# A minibinder against an ECF-type sigma factor

The target was an RNA polymerase ECF-type sigma factor from Bacteroidota.

Target sequence: MKVLKLSYNKQKDIDLWTDMKFGDKGAFNQIFEEHVHYLTNYGKTFTADWDLVDDCIQEVFCRIWILRKELKTTDNIRFYLMASFRNELMKSLQKRKKFNLIASWSELDAKAATFDMSAENLMFLENNDGRLSQKIKEIFIKLTSRQKEIIYLKYYNELSFEEISQVMQISKKAVYNALSKAMMTLRKGVSK

Starting binder: DDDDEEFDELFMSYIVHYVFDNLFLSSSPDPFASLGGGLTREEVEEKIEEYKKAIEEYIERKKQ

Here is the predicted structure of the unmutated complex.
């Protein structure tokens, strides 16, 4: 299964989640196997501390299994996991800032909690010097971290505006406005 | 606007594969990344070229 864009099926998710809630370890393992890659990639966009990303994933899944009977039913497992993981990662990044108390790094620590798609994170892109490819690299670098995260969640993870609003804890209007501005920036840059 | 929507869909499809697929493919050398459903390099390159051509055709169509 080519899983960076796992096909969403509402009824499959309802059934799988329900089986897990009633103790089916096979269902739990399937949820983990189908989604761990998405969570890992998402976490890597926030921090270079990949052990922390793994710890947060483990904490989310451990909590889901332990509390499974108390969880509400969901028809979108990816959304539930993305929201849970983002919350866990943000908490862990904040704890790390308080524990380390490095004054010269306090402003940098705030930036470390943002979606980081800098040019250095994009260095693995093929060096295809086609004119369209170069324009896209230049435009994407100019987008804000919020814009990049919204594009990632909307198009790479296929979340709805409502789901993005809940995951990022911003209003639906803010999600729509940020995406609209990003699209205008992309259109302007490509049309030149 | 329908023209704006068509452009957004084509461009976002290109961004998805050019930026994100390439980024995560390069950062996952582990065989377990395959089990997580990563695309092969060849598959990523095919998708990128497909959408690049579609965008170029859209732009050319709009000049006329």
């Amino acid at each position: 299964m080519k899983v960076l864009k796992l096909s969403y099926n509402k009824q499959k998710d309802i059934d799988l989640w329900t089986d897990m809630k009633f103790g089916d370890k096979g269902a739990f393992n399937q949820i983990f196997e189908e989604h761990v890659h998405y969570l890992t990639n998402y976490g890597k966009t926030f921090t270079a501390d990949w052990d922390l990303v793994d710890d947060c994933i483990q904490e989310v899944f451990c909590r889901i299994w332990i509390l499974r009977k108390e969880l509400k039913t969901t028809d979108n497992i990816r959304f539930y996991l993305m929201a849970s993981f983002r919350n866990e990662l943000m908490k862990s990044l904040q704890k790390r800032k308080k524990f380390n108390l490095i004054a010269s790094w306090s402003e940098l620590d705030a930036k470390a909690a943002t979606f980081d798609m800098s040019a250095e994170n994009l260095m693995f892109l093929e060096n295809n010097d086609g004119r369209l490819s170069q324009k896209i690299k230049e435009i994407f670098i100019k987008l804000t971290s919020r814009q990049k995260e919204i594009i990632y969640l909307k198009y790479y993870n296929e979340l709805s505006f409502e789901e993005i609003s809940q995951v990022m804890q911003i209003s639906k209007k803010a999600v729509y406005n940020a995406l609209s501005k990003a699209m205008m920036t992309l259109r302007k840059g490509v049309s030149k | 606007d329908d023209d704006d929507e068509e452009f957004d869909e084509l461009f976002m499809s290109y961004i998805v594969h050019y930026v994100f697929d390439n980024l995560f493919l390069s950062s996952s050398p582990d065989p377990f990344a395959s089990l997580g459903g990563g695309l092969t390099r060849e598959e990523v390159e095919e998708k990128i070229e497909e959408y690049k051509k579609a965008i170029e055709e859209y732009i050319e169509r709009k000049k006329q």

All structures and effects described here were predicted by a model, and real binding may differ.

## The helical face and the connecting loop

Per the model, the mutant combining Y14M, G36R and I55F probably bound about as well as the starting design, which remained the incumbent. The binder's Y14 had hydrogen-bonded to target S133 and rested against I136, whereas neither M14 nor R36 held a steady contact. In a shifted pose, F55 reached target I136 as well as L132, so gains and losses may have cancelled.

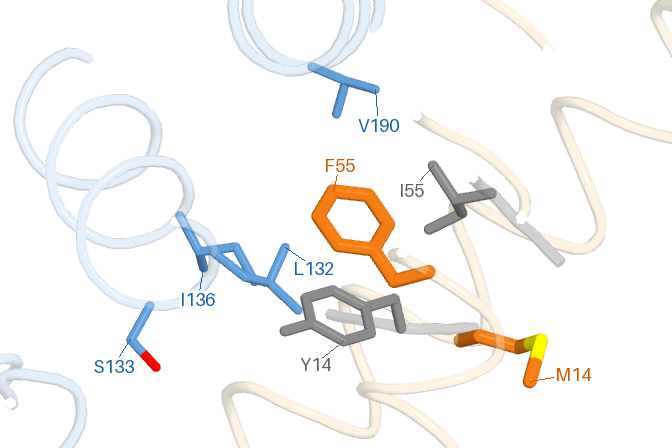
I55F and Y14M, with old side chains gray, new ones orange, and target L132, S133, I136 and V190 blue. Here and below, any dashes link polar atoms that lie close in one sampled model; the discussion ignores those that don't recur across predictions.

The mutant with L23Y, S27L and G36A was predicted to be a far better binder and became the incumbent. The pose shifted, and Y23 kept leucine's contact with target M117 while adding N121, L122 and a hydrogen bond to the S118 backbone. L27 settled against target K44 and W50, which serine had only grazed, and A36 met target H37. Larger side chains plausibly covered unused surface, though no single replacement could be credited.

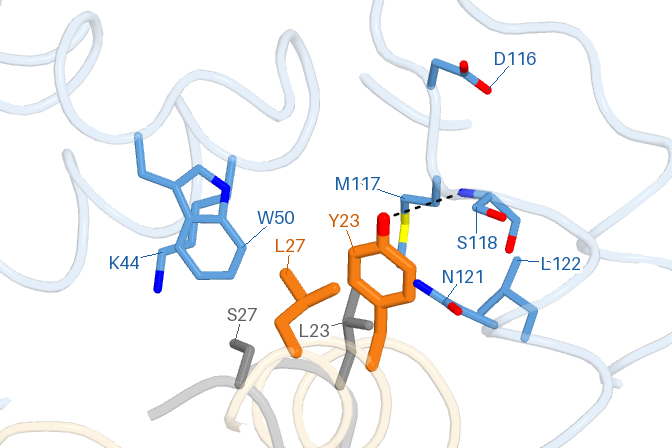
L23Y and S27L beside target K44, W50, M117, S118, N121 and L122.

Next came F32N and S34P, which together helped predicted binding and were carried forward. Binder position 32 had no lasting contact before or after. Unlike serine, P34 lay against target H37 and Y38 and made a backbone hydrogen bond to H37, while the backbone of binder L35 bonded to target Y38. Proline restricts backbone motion and may have steadied the loop, although its effect was not isolated.

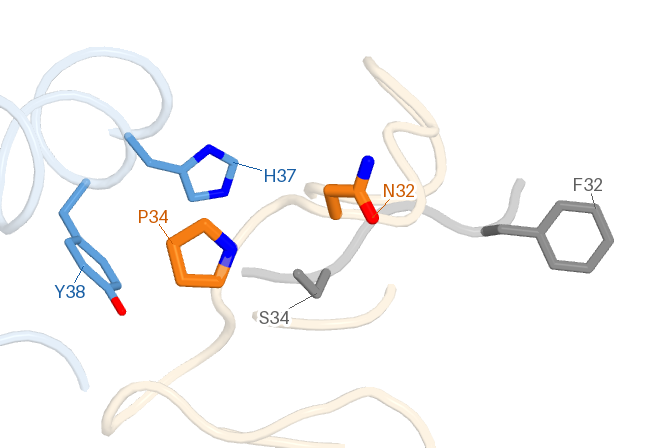
S34P and F32N near target H37 and Y38, with the old binder laid onto the new pose.

## Along the first helix

A single replacement, F11L, was made, and the computed outcome was an improvement, giving a new incumbent. Phenylalanine had touched target I136, L186 and V190, and leucine kept only L186. Elsewhere, binder E9 and S13 gained contacts with target V3, including a hydrogen bond from S13 to its backbone. The smaller side chain perhaps let the helix seat more comfortably.

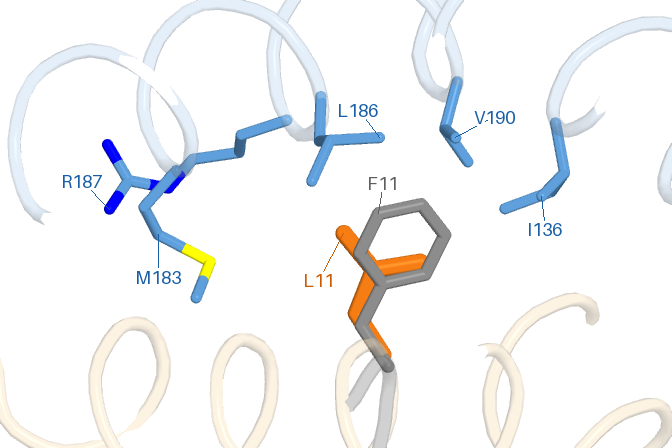
F11L among target I136, L186 and V190.

For the mutant with S13K and A36V, binding was expected to be weaker than the incumbent's. K13 gave up serine's hydrogen bond to the target V3 backbone and its packing against V3 and L4, while V36 touched target Y156 as alanine had. The contacts pointed toward the long, charged lysine, but a cost from valine could not be excluded.

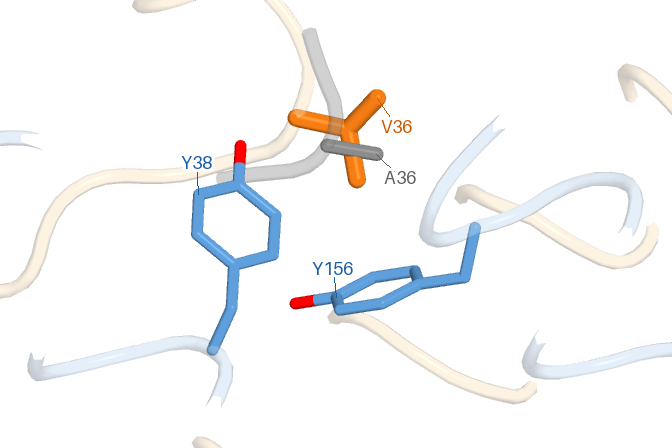
A36V beside target Y38 and Y156.

By the model's reckoning, the mutant with L11A, S13K and D21H was a far weaker binder than the incumbent. A11 no longer reached target L186, and K13 again lost target V3 and L4. H21 stayed against target Y156 but lacked aspartate's hydrogen bond. With three sites disturbed, the loss could not be apportioned.

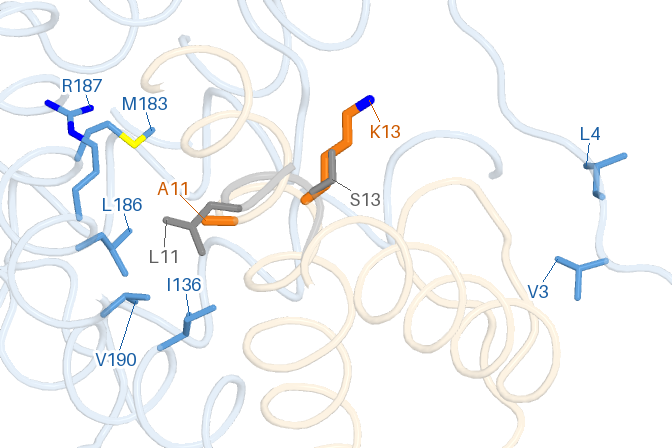
L11A and S13K with target V3, L4, I136 and L186.

Per the model, L11V probably left affinity about unchanged, and leucine stayed. Valine still touched target L186, which binder M12 now reached too. Together with the earlier variants, this suggested that position 11 suited a medium-sized aliphatic side chain, smaller than phenylalanine but able to reach the target's hydrophobic surface.

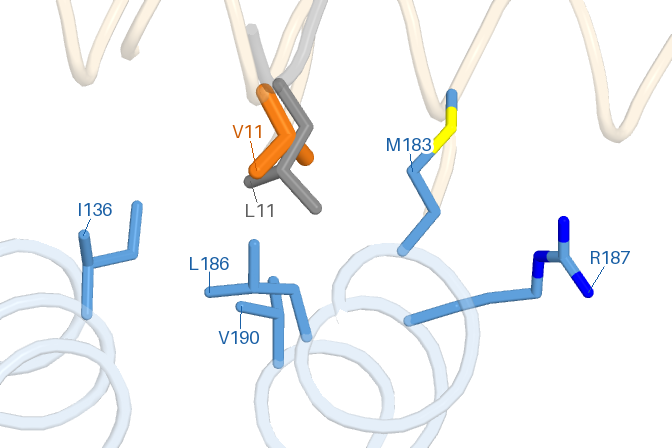
L11V among target I136, M183, L186 and V190.

The V19G mutant was predicted to be a far worse binder. Valine had rested on target F140, and glycine made no stable contact. New contacts from binder Y18 to target L125 and D129 did not compensate. The likely costs were a gap in the hydrophobic interface and a less stable helix, since glycine makes the backbone more flexible.

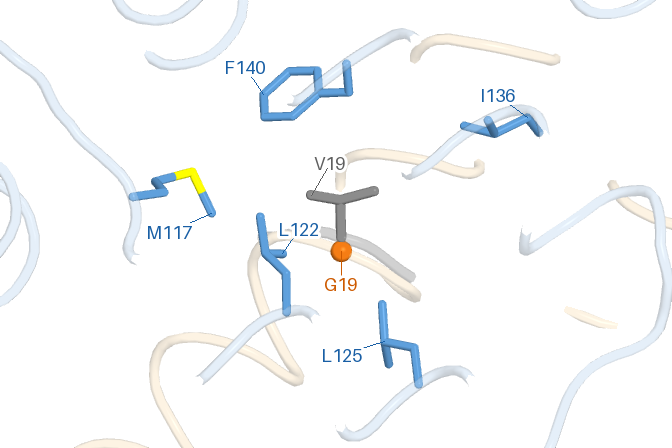
V19G near target M117, L122, I136 and F140.

As for E6L, it made no appreciable difference to modelled binding and was not kept. Glutamate had no steady partner, and leucine only brushed target M1 and V3. This position seemed too peripheral for added hydrophobicity to matter.

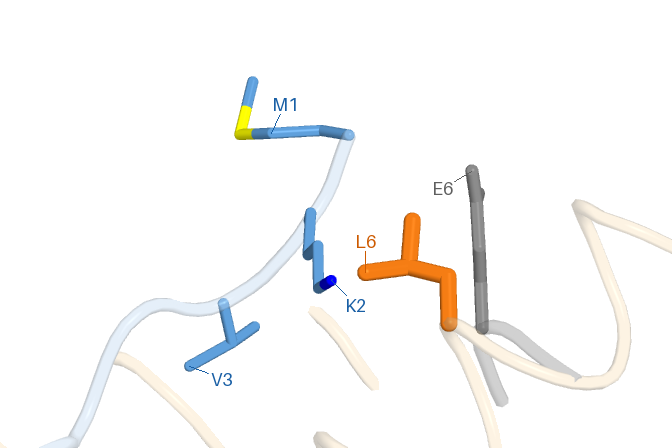
E6L beside target M1, K2 and V3.

When D8V, S13D and Y23S were made together, the outcome was a steep decline in predicted binding. V8 retained target M183 but could not form aspartate's salt bridge with R187. D13 lost target V3 and L4, and S23 scarcely reached target M117, N121 and L122, which the tyrosine ring had covered. Any of these losses could have contributed.

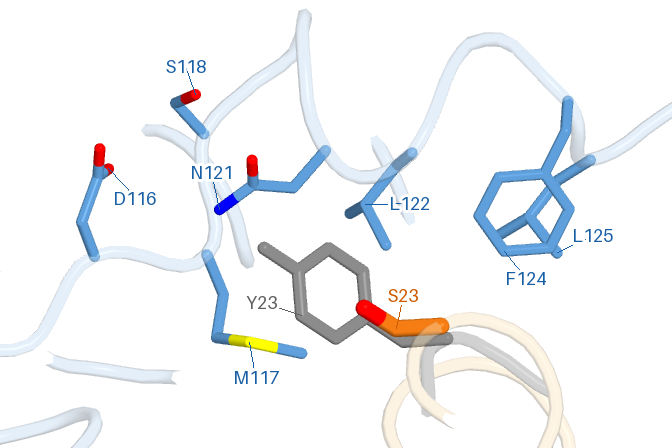
Y23S near target M117, S118, N121 and L122.

## The flanks of the loop and the second helix

For the mutant with F24Y and A33L, binding was expected to fall below the incumbent's. Y24 kept the ring's contacts and added hydrogen bonds to target Y152 and the N41 backbone, but L33 lost alanine's contact with target H37, and the pose moved. Burying a hydroxyl costs its interactions with water, so the new bonds may have brought little net gain. The bulkier loop residue could equally have been responsible.

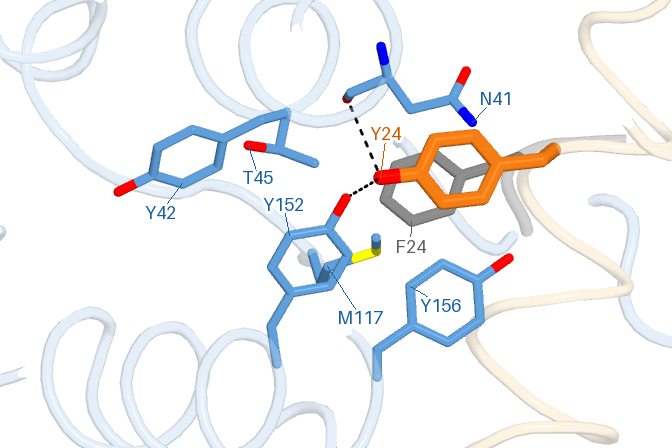
F24Y among target N41, T45, Y152 and Y156.

By the model's reckoning, the K52N mutant was about as good a binder as the incumbent, which was retained. Lysine had lain against target D129 and L132, and the shorter asparagine kept only L132, suggesting that the D129 contact mattered little. The hydrogen bond from binder S13 to target V3 also vanished without evident cost, so its loss alone seemed unlikely to explain earlier declines.

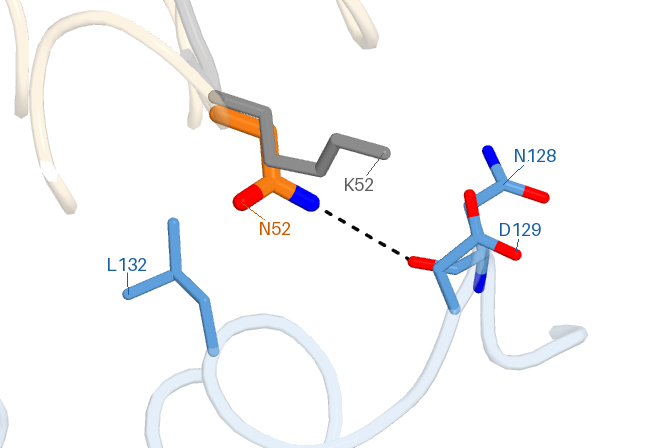
K52N beside target N128, D129 and L132.

Per the model, F7N with I55Q probably lowered affinity greatly. The binder's F7 ring had leaned on target R187, a contact that asparagine did not maintain. Q55 still touched target L132, but brought a polar amide to a hydrocarbon surface. Both replacements reduced hydrophobicity, a plausible cause at either site.

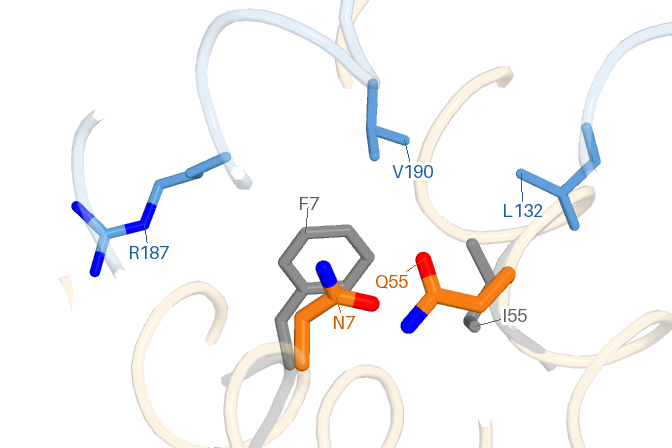
I55Q and F7N with target L132, R187 and V190.

I55M was computed to be a roughly neutral replacement and was not adopted. Methionine preserved the contact with target L132 and extended to I136, much as phenylalanine had. The position appeared to tolerate a different hydrophobic shape without rewarding the extra reach.

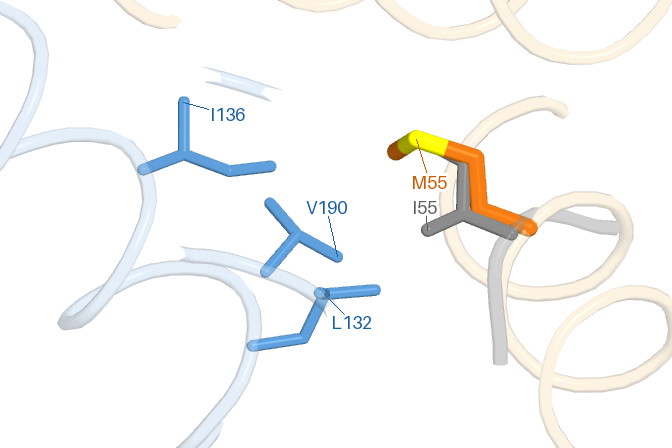
I55M beside target L132, I136 and V190.

## The two ends of the interface

Next came F7L, N22W and L27W, which together hurt predicted binding. L7 kept target R187, and W27 kept target K44 and W50. W22 lay against target E126, whereas asparagine had only skimmed L125. These contacts did not explain the decline, although the two bulky tryptophans may have been hard to accommodate.

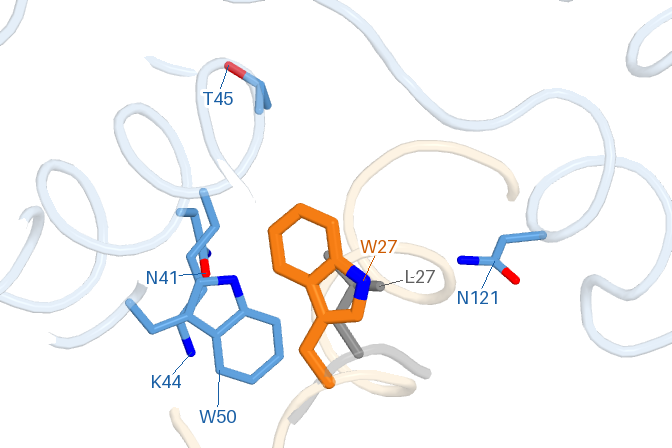
L27W near target N41, K44, T45 and W50.

The replacements D8W and L11W were made, and the modelled outcome was a large decline in binding. W8 touched target M183 and R187 but forfeited the salt bridge. W11 met target L132 and V190 in place of L186, and binder F7 lost target R187. Lost charge pairing and crowding were both plausible, the latter consistent with leucine's advantage over phenylalanine at position 11.

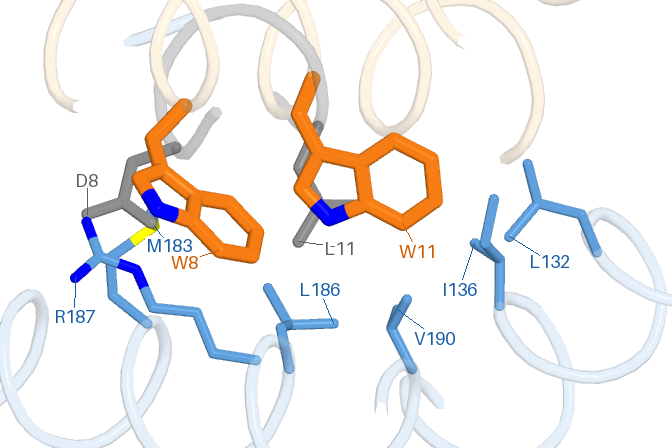
L11W and D8W among target L132, M183, L186, R187 and V190.

For F7L alone, binding was expected to be on par with the incumbent's, and phenylalanine stayed. Leucine maintained the contact with target R187, so an aromatic ring appeared unnecessary there. This also suggested that the decline of the triple mutant containing F7L came from one or both of its tryptophans.

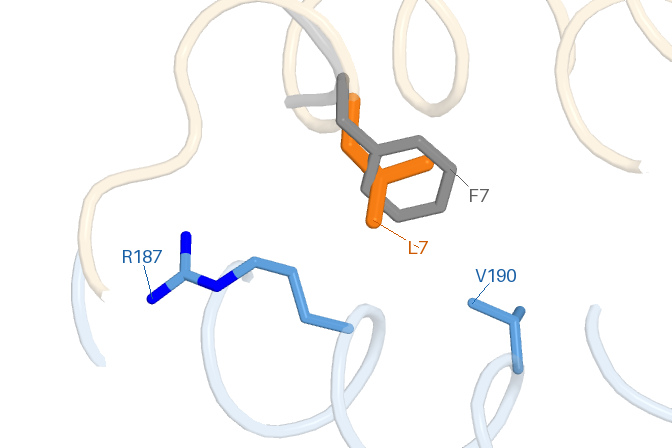
F7L beside target R187 and V190.

By the model's reckoning, the mutant with L35I and I55W bound far more weakly than the incumbent. I35 lost the backbone hydrogen bond to target Y38 and only grazed H37 and Y156, while W55 kept target L132 and added V190. Isoleucine's branching near the backbone may have distorted the loop, or tryptophan may have been too large. The two were not tested separately.

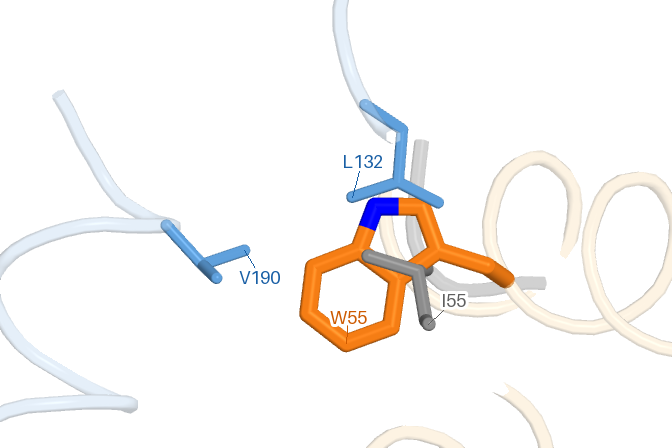
I55W beside target L132 and V190.

## The interface as a whole

The best design carried F11L, L23Y, S27L, F32N, S34P and G36A, and was predicted to bind far better than the start, with a confidently modelled interface.

Final binder: DDDDEEFDELLMSYIVHYVFDNYFLSLSPDPNAPLAGGLTREEVEEKIEEYKKAIEEYIERKKQ

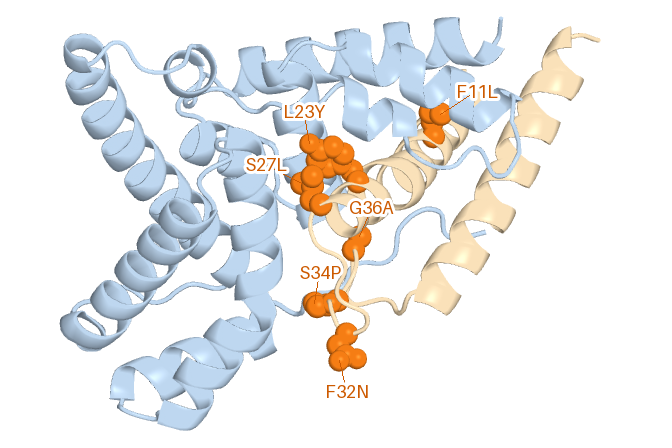
The whole final complex, with the target pale blue, the binder pale orange, and side chains that differ from the start as orange spheres.

The predictions favored a first helix with a well-fitted hydrophobic face. The clearest evidence came from single replacements, which supported leucine or valine at binder position 11 against target L186, and valine over glycine at 19 against target F140. Binder M12, I15, V16 and F20 completed this face but were never varied.

Combined replacements supported, less directly, tyrosine at binder position 23 against target M117, N121 and L122, leucine at 27 against target K44 and W50, and a loop with P34 and L35 beside target H37 and Y38. They also favored keeping binder D8 for its salt bridge to target R187, along with the binder's S13, D21 and F24. Phenylalanine or leucine served at binder position 7, and isoleucine or methionine at 55.

The model disfavored glycine at binder position 19 and, in combined mutants, charge at 13, polar amides at 7 and 55, and very small residues at 11 and 23. Every mutant that introduced tryptophan also fared worse. Overall, the predictions favored side chains matched in size and polarity to their patch of the target over those that simply touched more of it.